Sequence changes in a minibinder against a YchJ-like protein

The target is a bacterial YchJ-like middle NTF2-like domain-containing protein.

Target sequence: MRCPCSSGLPYAECCGPVHDGARLAPTAEALMRSRYAAFALRRTDWLLASWDAATRPASIEPGDERWIGLEIEATEAGGPFDREGVVTFRASYVEDGERFVVHERSRFRRTDAWRYVDGVQLG

Starting sequence of the 64-residue binder: DEDEEELMRLMRRLMRMIRGARAAARRNGAKDPDEIPMSPYEAVEFMRTTRKIINTIRRMMRRQ

This is the structural model for those sequences.
């Protein structure tokens, strides 16, 4: 299976090991890709585990949306030695036969691991 | 009737989301005012709620 995150790699060589706990995401972008793949695969356990505790929702209940693609537009910091990073992306989904795009600038922080903090929607 | 009850329920849900976004904006005070403080999960829920409101209104208008 190709990884849902649109990296072009097999899932088992991309986000799979991150989801299984075999590998930490080395960058904010890698964490972002792992979270997108989790949305696509309905892995809400990973979404909550990879969310900063102060900003994490109590639960996630996915609807009928089907994720169809991810485009990383830019990164600001978020490298292997950084403690903060910003990733700007467009994520496309289909619901009720209509196509939608989430365009977001997301903040990430690294302590023992990279985690999603929060984001803002860009029109 | 059922459409009116549904519309009221959806409007209350939308107001909760707006209230939550305003609270997040206050925590992040220096953010660009054109930015909407939502996670992707919240953004999907917002778009879905808006569509349901529009569809409910359309149904009510067709019955007049």
């Amino acid at each position: 299976m190709r990884c849902p995150c649109s990296s072009g790699l097999p899932y088992a060589e991309c986000c799979g090991p991150v989801h299984d706990g075999a590998r930490l995401a080395p960058t904010a972008e890698a964490l972002m890709r792992s979270r997108y793949a989790a949305f696509a695969l309905r892995r809400t356990d990973w979404l909550l585990a990879s969310w900063d505790a102060a900003t994490r929702p109590a639960s996630i209940e996915p609807g009928d949306e089907r994720w169809i693609g991810l485009e990383i537009e830019a990164t600001e910091a978020g490298g292997p030695f950084d403690r903060e990073g910003v990733v700007t992306f467009r994520a496309s989904y289909v619901e009720d036969g209509e196509r939608f795009v989430v365009h977001e600038r997301s903040r990430f922080r690294r302590t023992d691991a990279w985690r999603y903090v929060d984001g803002v929607q860009l029109g | 009737d059922e459409d009116e009850e549904e519309l009221m329920r959806l409007m209350r849900r939308l107001m909760r989301m707006i209230r939550g976004a305003r609270a997040a904006a206050r925590r992040n005070g220096a953010k660009d005012p054109d930015e909407i403080p939502m996670s992707p999960y919240e953004a999907v829920e917002f778009m879905r709620t808006t569509r349901k409101i529009i569809n409910t209104i359309r149904r009510m208008m067709r019955r007049q």

All structures and effects on binding described here are computed from predictions of the interface, and none has been measured.

The first mutant carries P37Y, in the loop between the binder's first and second helices, and is computed to bind more tightly than the starting design. The proline only grazes target G119 and V120, whereas the tyrosine rests against V120, and binder I36 gains packing with target Q121. The broad ring plausibly covers the nonpolar valine better. This mutant becomes the baseline.

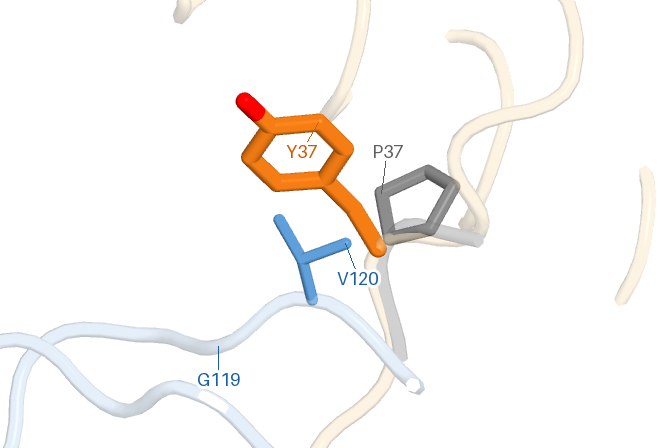
P37Y beside target G119 and V120, with the old side chain in gray, the new one in orange and target residues in blue. These views use one predicted model apiece and draw its polar contacts as dashes; the text counts only contacts that most of the models share.

Should R51K be adopted, the target is predicted to be held far more weakly. In the baseline, this helix 2 arginine forms salt bridges with target E95 and D96 and lies against target F100. The lysine mutant cannot be placed reliably on the target. Since the charge is preserved, the reach and flat guanidinium group of arginine probably matter, and R51 is retained.

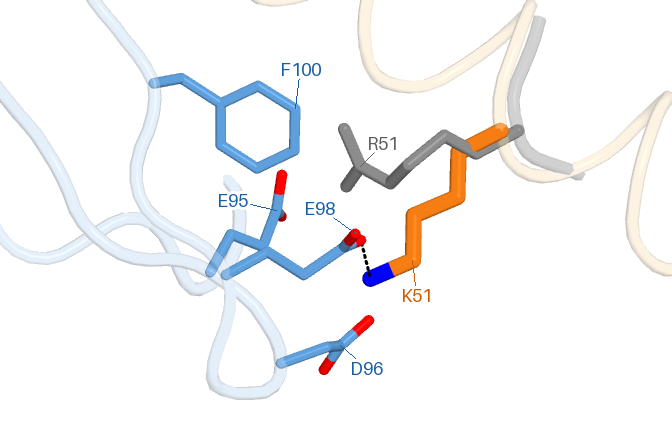
R51K with target E95, D96, E98 and F100.

According to the prediction, the R22E/K52R mutant binds better than the baseline. Neither position 22 in helix 1 nor position 52 in helix 2 touches the target steadily, before or after. Binder M47 picks up packing against target F100, also seen in the starting design, but the contacts offer no direct explanation and neither change can be credited alone. Both are carried forward.

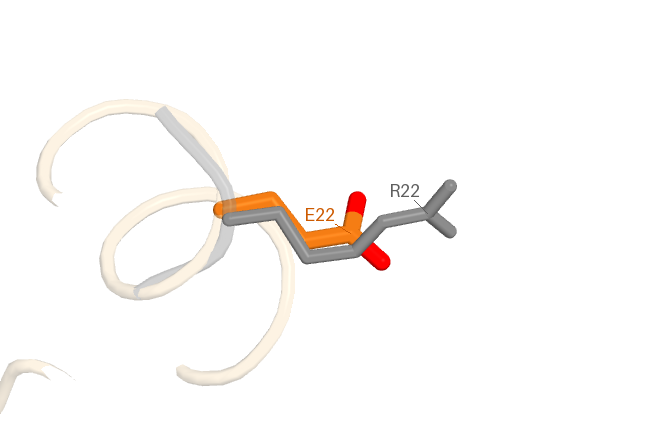
R22E, with no target residue near enough to be drawn.

For Y37L, modelled binding deteriorates sharply relative to the baseline. The loop gives up the ring that lay against target V120, and no dependable binding mode emerges. Hydrophobic character alone seems insufficient here, and side-chain shape may count for more. The tyrosine stays.

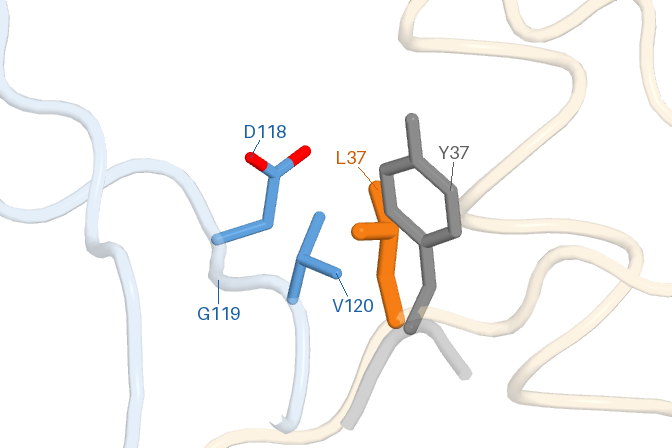
Y37L with target D118, G119 and V120.

The computed result for V44F, in helix 2, is much weaker binding. The valine nestles against target E65, W67 and Y93, while the phenylalanine mutant has no well-defined position on the target. The ring probably fits poorly in a space suited to a compact, branched side chain. The baseline is kept.

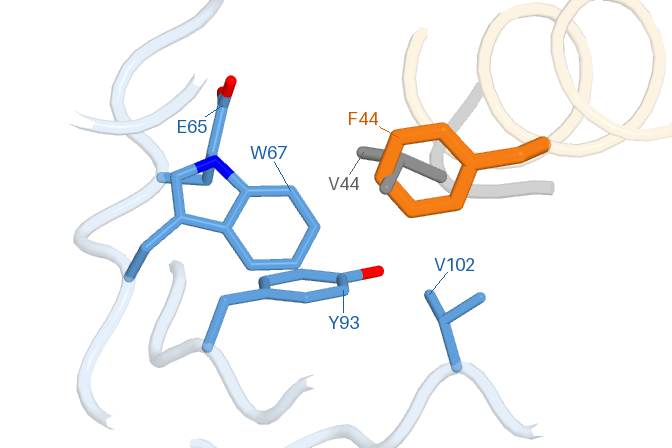
V44F with target E65, W67, Y93 and V102.

If P40N is introduced at the start of helix 2, the target is expected to be held more weakly. The proline sits against target F39, V102 and E104. Asparagine keeps the first two contacts and makes a backbone hydrogen bond with E104. Binder E35 regains an initial salt bridge to target R105, while binder I36 loses its packing with target Q121. A polar amide among nonpolar residues may cost more than the new bonds repay, and the change is dropped.

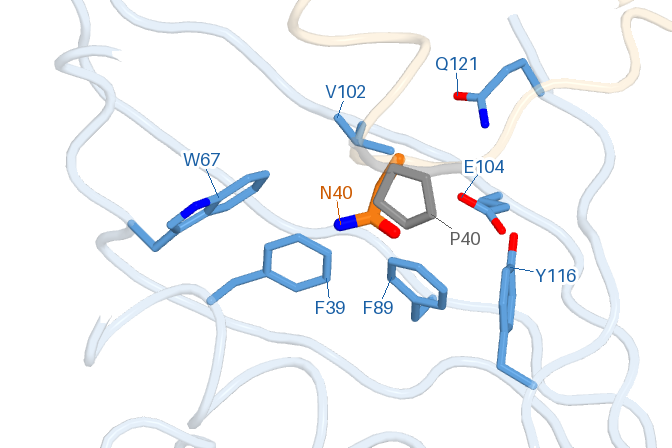
P40N with target residues including F39, V102 and E104.

The prediction has the P40R mutant binding far worse than the baseline. Arginine reaches beyond the proline's partners, target F39 and V102, to target Y36 and W67, and a backbone hydrogen bond forms with target E104. Binder M38 stops packing against target Q121. The wider contact probably comes at the price of burying a charge among aromatic rings, so the baseline stands.

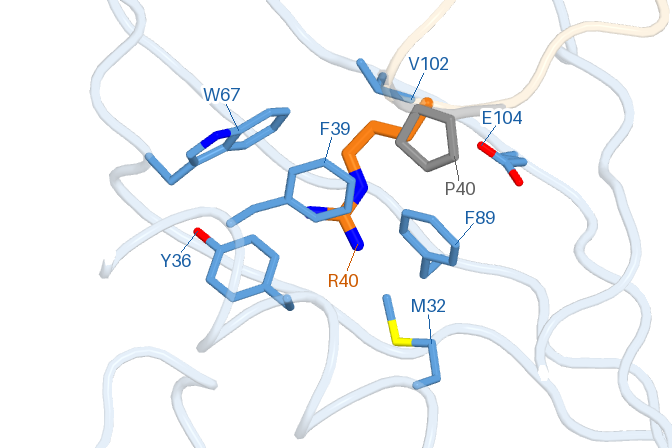
P40R with target residues including Y36, F39, W67 and V102.

With Y37Q/V44Y, predicted binding falls steeply. The changes replace the loop ring lying on target V120 and the helix 2 valine lodged against target E65, W67 and Y93, and no credible complex results. The tyrosine at 44 recalls the unfavorable V44F, but its effect cannot be separated from that of the glutamine. Neither change is kept.

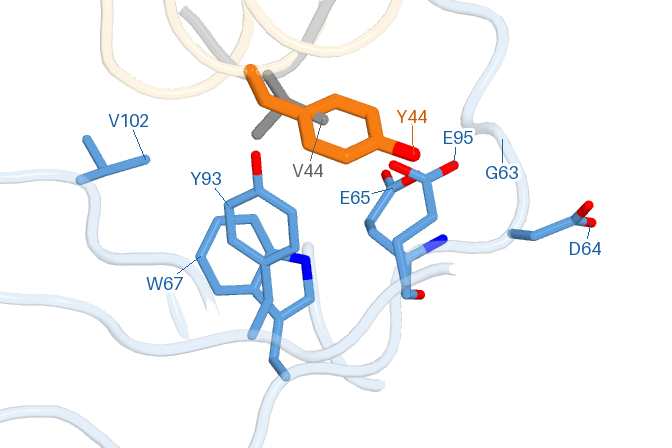
V44Y, superposed on the baseline's pose, with target residues including E65, W67 and Y93.

Computation for I36N, in the loop, gives much weaker binding. Both isoleucine and asparagine make a main-chain hydrogen bond with target Q121 and pack against it, so the contacts do not account for the loss. The nonpolar side chain might help to hold the loop in shape. I36 is retained.

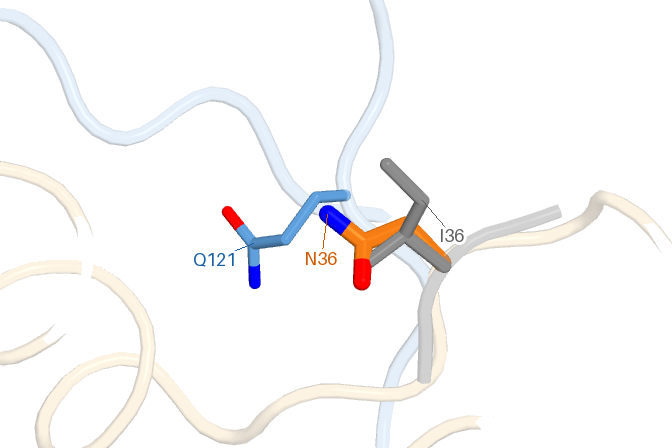
I36N with target Q121.

Should P40V be adopted, the target is predicted to be held about as tightly as before. Valine preserves the contacts with target F39 and V102, adds target W67 and F89, and exchanges packing on target E104 for a backbone hydrogen bond. The pocket appears to tolerate a small nonpolar residue, although the added contacts bring no clear benefit. The baseline is unchanged.

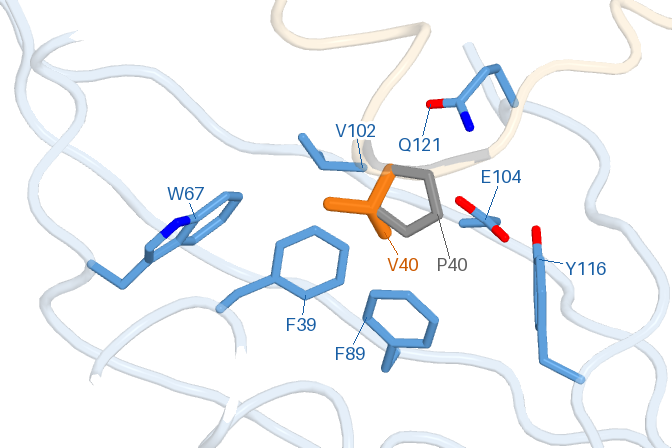
P40V with target residues including F39, W67, F89 and V102.

According to the prediction, the S39P mutant binds far worse than the baseline. The serine, at the end of the loop, tucks against target W51 and Y116, whereas the placement of the proline mutant is uncertain. Proline removes a hydroxyl and a backbone NH and stiffens the chain, any of which could disturb the entry into helix 2. The serine is kept.

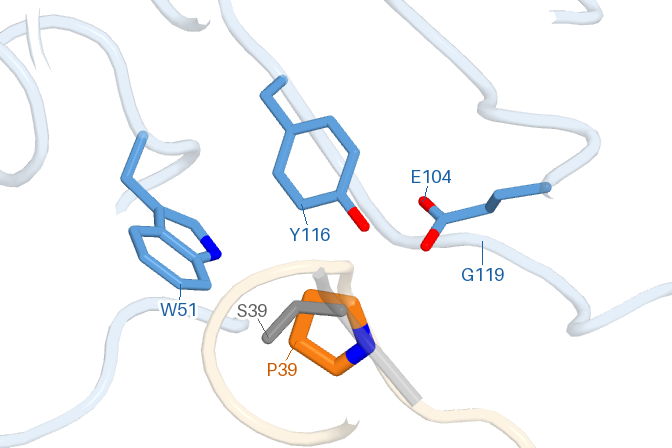
S39P with target W51, E104, Y116 and G119.

For V44A, computed binding deteriorates greatly. Alanine lacks the branches with which valine meets target E65, W67 and Y93, and the mutant finds no convincing seat on the target. Together with V44F, this suggests a site with a narrow tolerance for size in either direction. V44 remains.

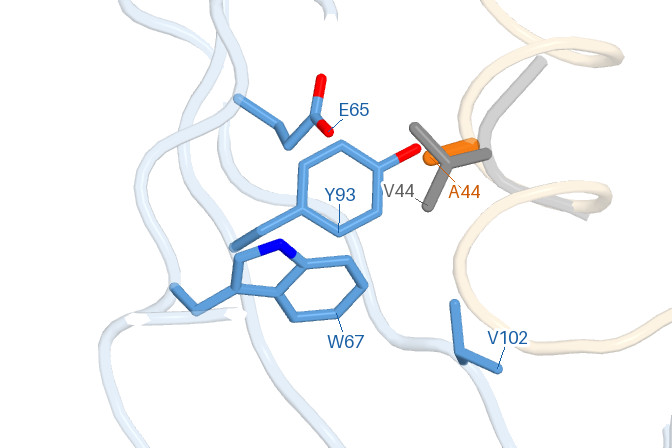
V44A with target E65, W67, Y93 and V102.

The computed effect of A43G, in helix 2, is far weaker binding. The alanine lies against target Q121, and with glycine no reliable arrangement of the complex is found. Loss of the methyl contact, the tendency of glycine to destabilize helices, or both could be responsible. The change is discarded.

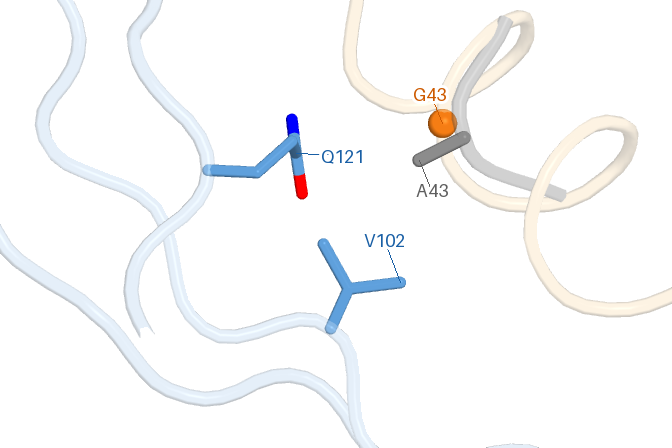
A43G with target V102 and Q121.

If P40M is made, the target is expected to be held more tightly. Methionine keeps the proline's contacts with target F39 and V102, extends to target W67 and F89, and makes the backbone hydrogen bond with target E104, although binder M38 loses its packing on target Q121. Valine has the same partners without the gain, so the longer, flexible nonpolar chain presumably fills the pocket more completely. This mutant becomes the baseline.

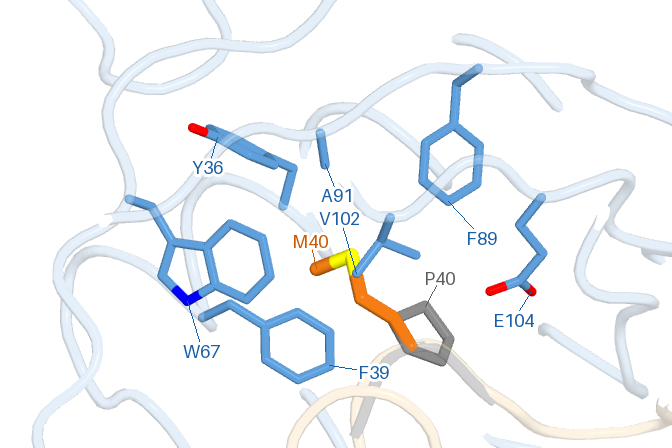
P40M with target residues including F39, W67, F89 and V102.

In the prediction, the E42D mutant binds much as the baseline does. Neither acidic residue has a lasting target contact from this helix 2 position, consistent with the shortening mattering little. Binder R51 acquires a salt bridge to target E98 without evident benefit, and the change is not carried forward.

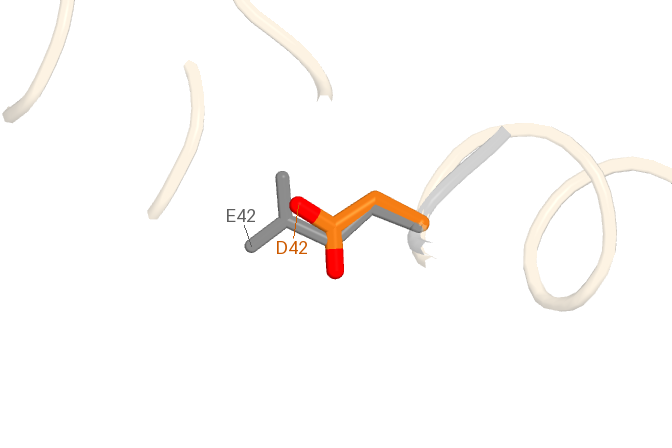
E42D, with no target residue close enough to appear.

With R48H, also in helix 2, modelled binding declines relative to the baseline. Arginine forms salt bridges with target E65 and E95, while histidine offers just a hydrogen bond to E95. Being shorter and mostly uncharged, it probably complements this acidic patch less well. R48 stays.

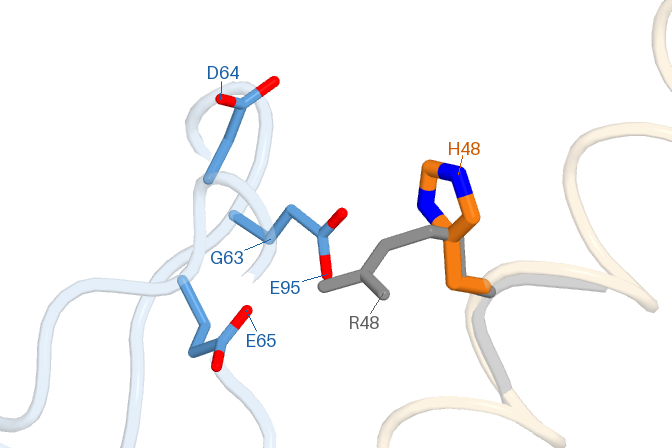
R48H with target G63, D64, E65 and E95.

Computation for M40I/R48G indicates much weaker binding. A branched residue replaces the methionine in the pocket lined by target F39, W67, F89 and V102, and glycine removes the side chain that paired with target E65 and E95. No trustworthy complex is obtained. R48H makes the lost salt bridges a plausible cause, but neither of these changes is tested alone, and both are dropped.

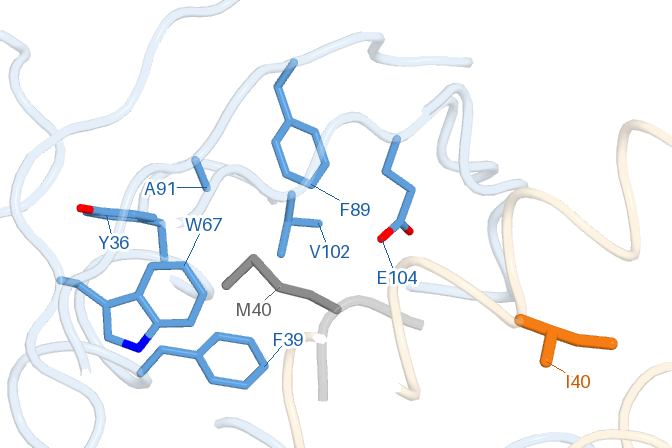
M40I, superposed on the baseline's pose, with target residues including F39, W67, F89 and V102.

Should T50I be adopted, the target is predicted to be held about equally tightly. Neither threonine nor isoleucine engages the target consistently from this helix 2 position, so the extra nonpolar surface apparently has nothing to meet. The baseline is retained.

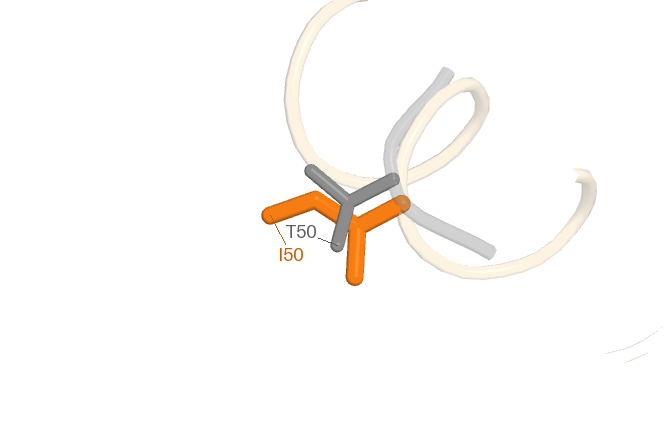
T50I, with no target residue within drawing range.

The best design overall carries R22E/P37Y/P40M/K52R and is predicted, with a confidently modelled interface, to bind far better than the starting design.

Final sequence: DEDEEELMRLMRRLMRMIRGAEAAARRNGAKDPDEIYMSMYEAVEFMRTTRRIINTIRRMMRRQ

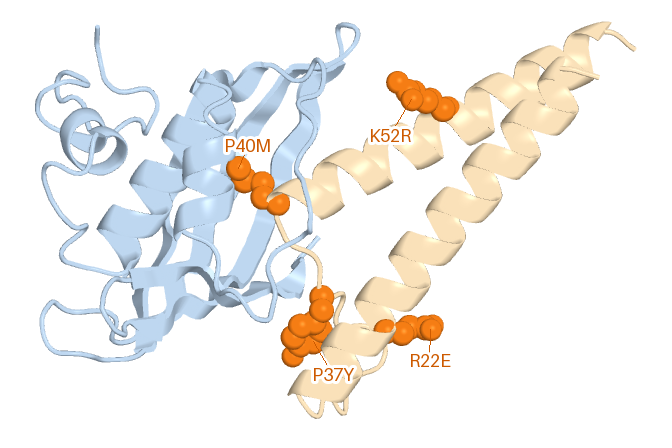
The final complex, with the target in pale blue, the binder in pale orange and side chains that differ from the start as orange spheres.

The predictions favor a binder that lays its loop along target G119 to Q121, with main-chain hydrogen bonds from binder I36 and M38. In this loop they prefer isoleucine to asparagine at 36, tyrosine to proline or leucine at 37 against target V120, and serine to proline at 39 beside target W51 and Y116.

Along helix 2, they favor a long, flexible nonpolar residue at 40 for the pocket of target F39, W67, F89 and V102. Methionine does best there, proline and valine are tolerated, and polar asparagine and especially charged arginine are disfavored. Alanine is preferred to glycine at 43, and position 44 suits valine rather than alanine or an aromatic ring. Arginines at 48 and 51 match the acidic patch of target E65, E95 and D96, and even lysine fails to substitute at 51.

In the final model, binder Y41 also meets target F39, I60 and E61, binder M47 meets target F100, and binder N28 hydrogen-bonds to target R107 and D118, although no mutant probes these positions. Away from the interface, the changes at 42 and 50 are about neutral, and R22E/K52R is favored as a pair. Overall, the predictions argue against placing polar groups in the aromatic pocket, resizing residue 44, and giving up either interface arginine.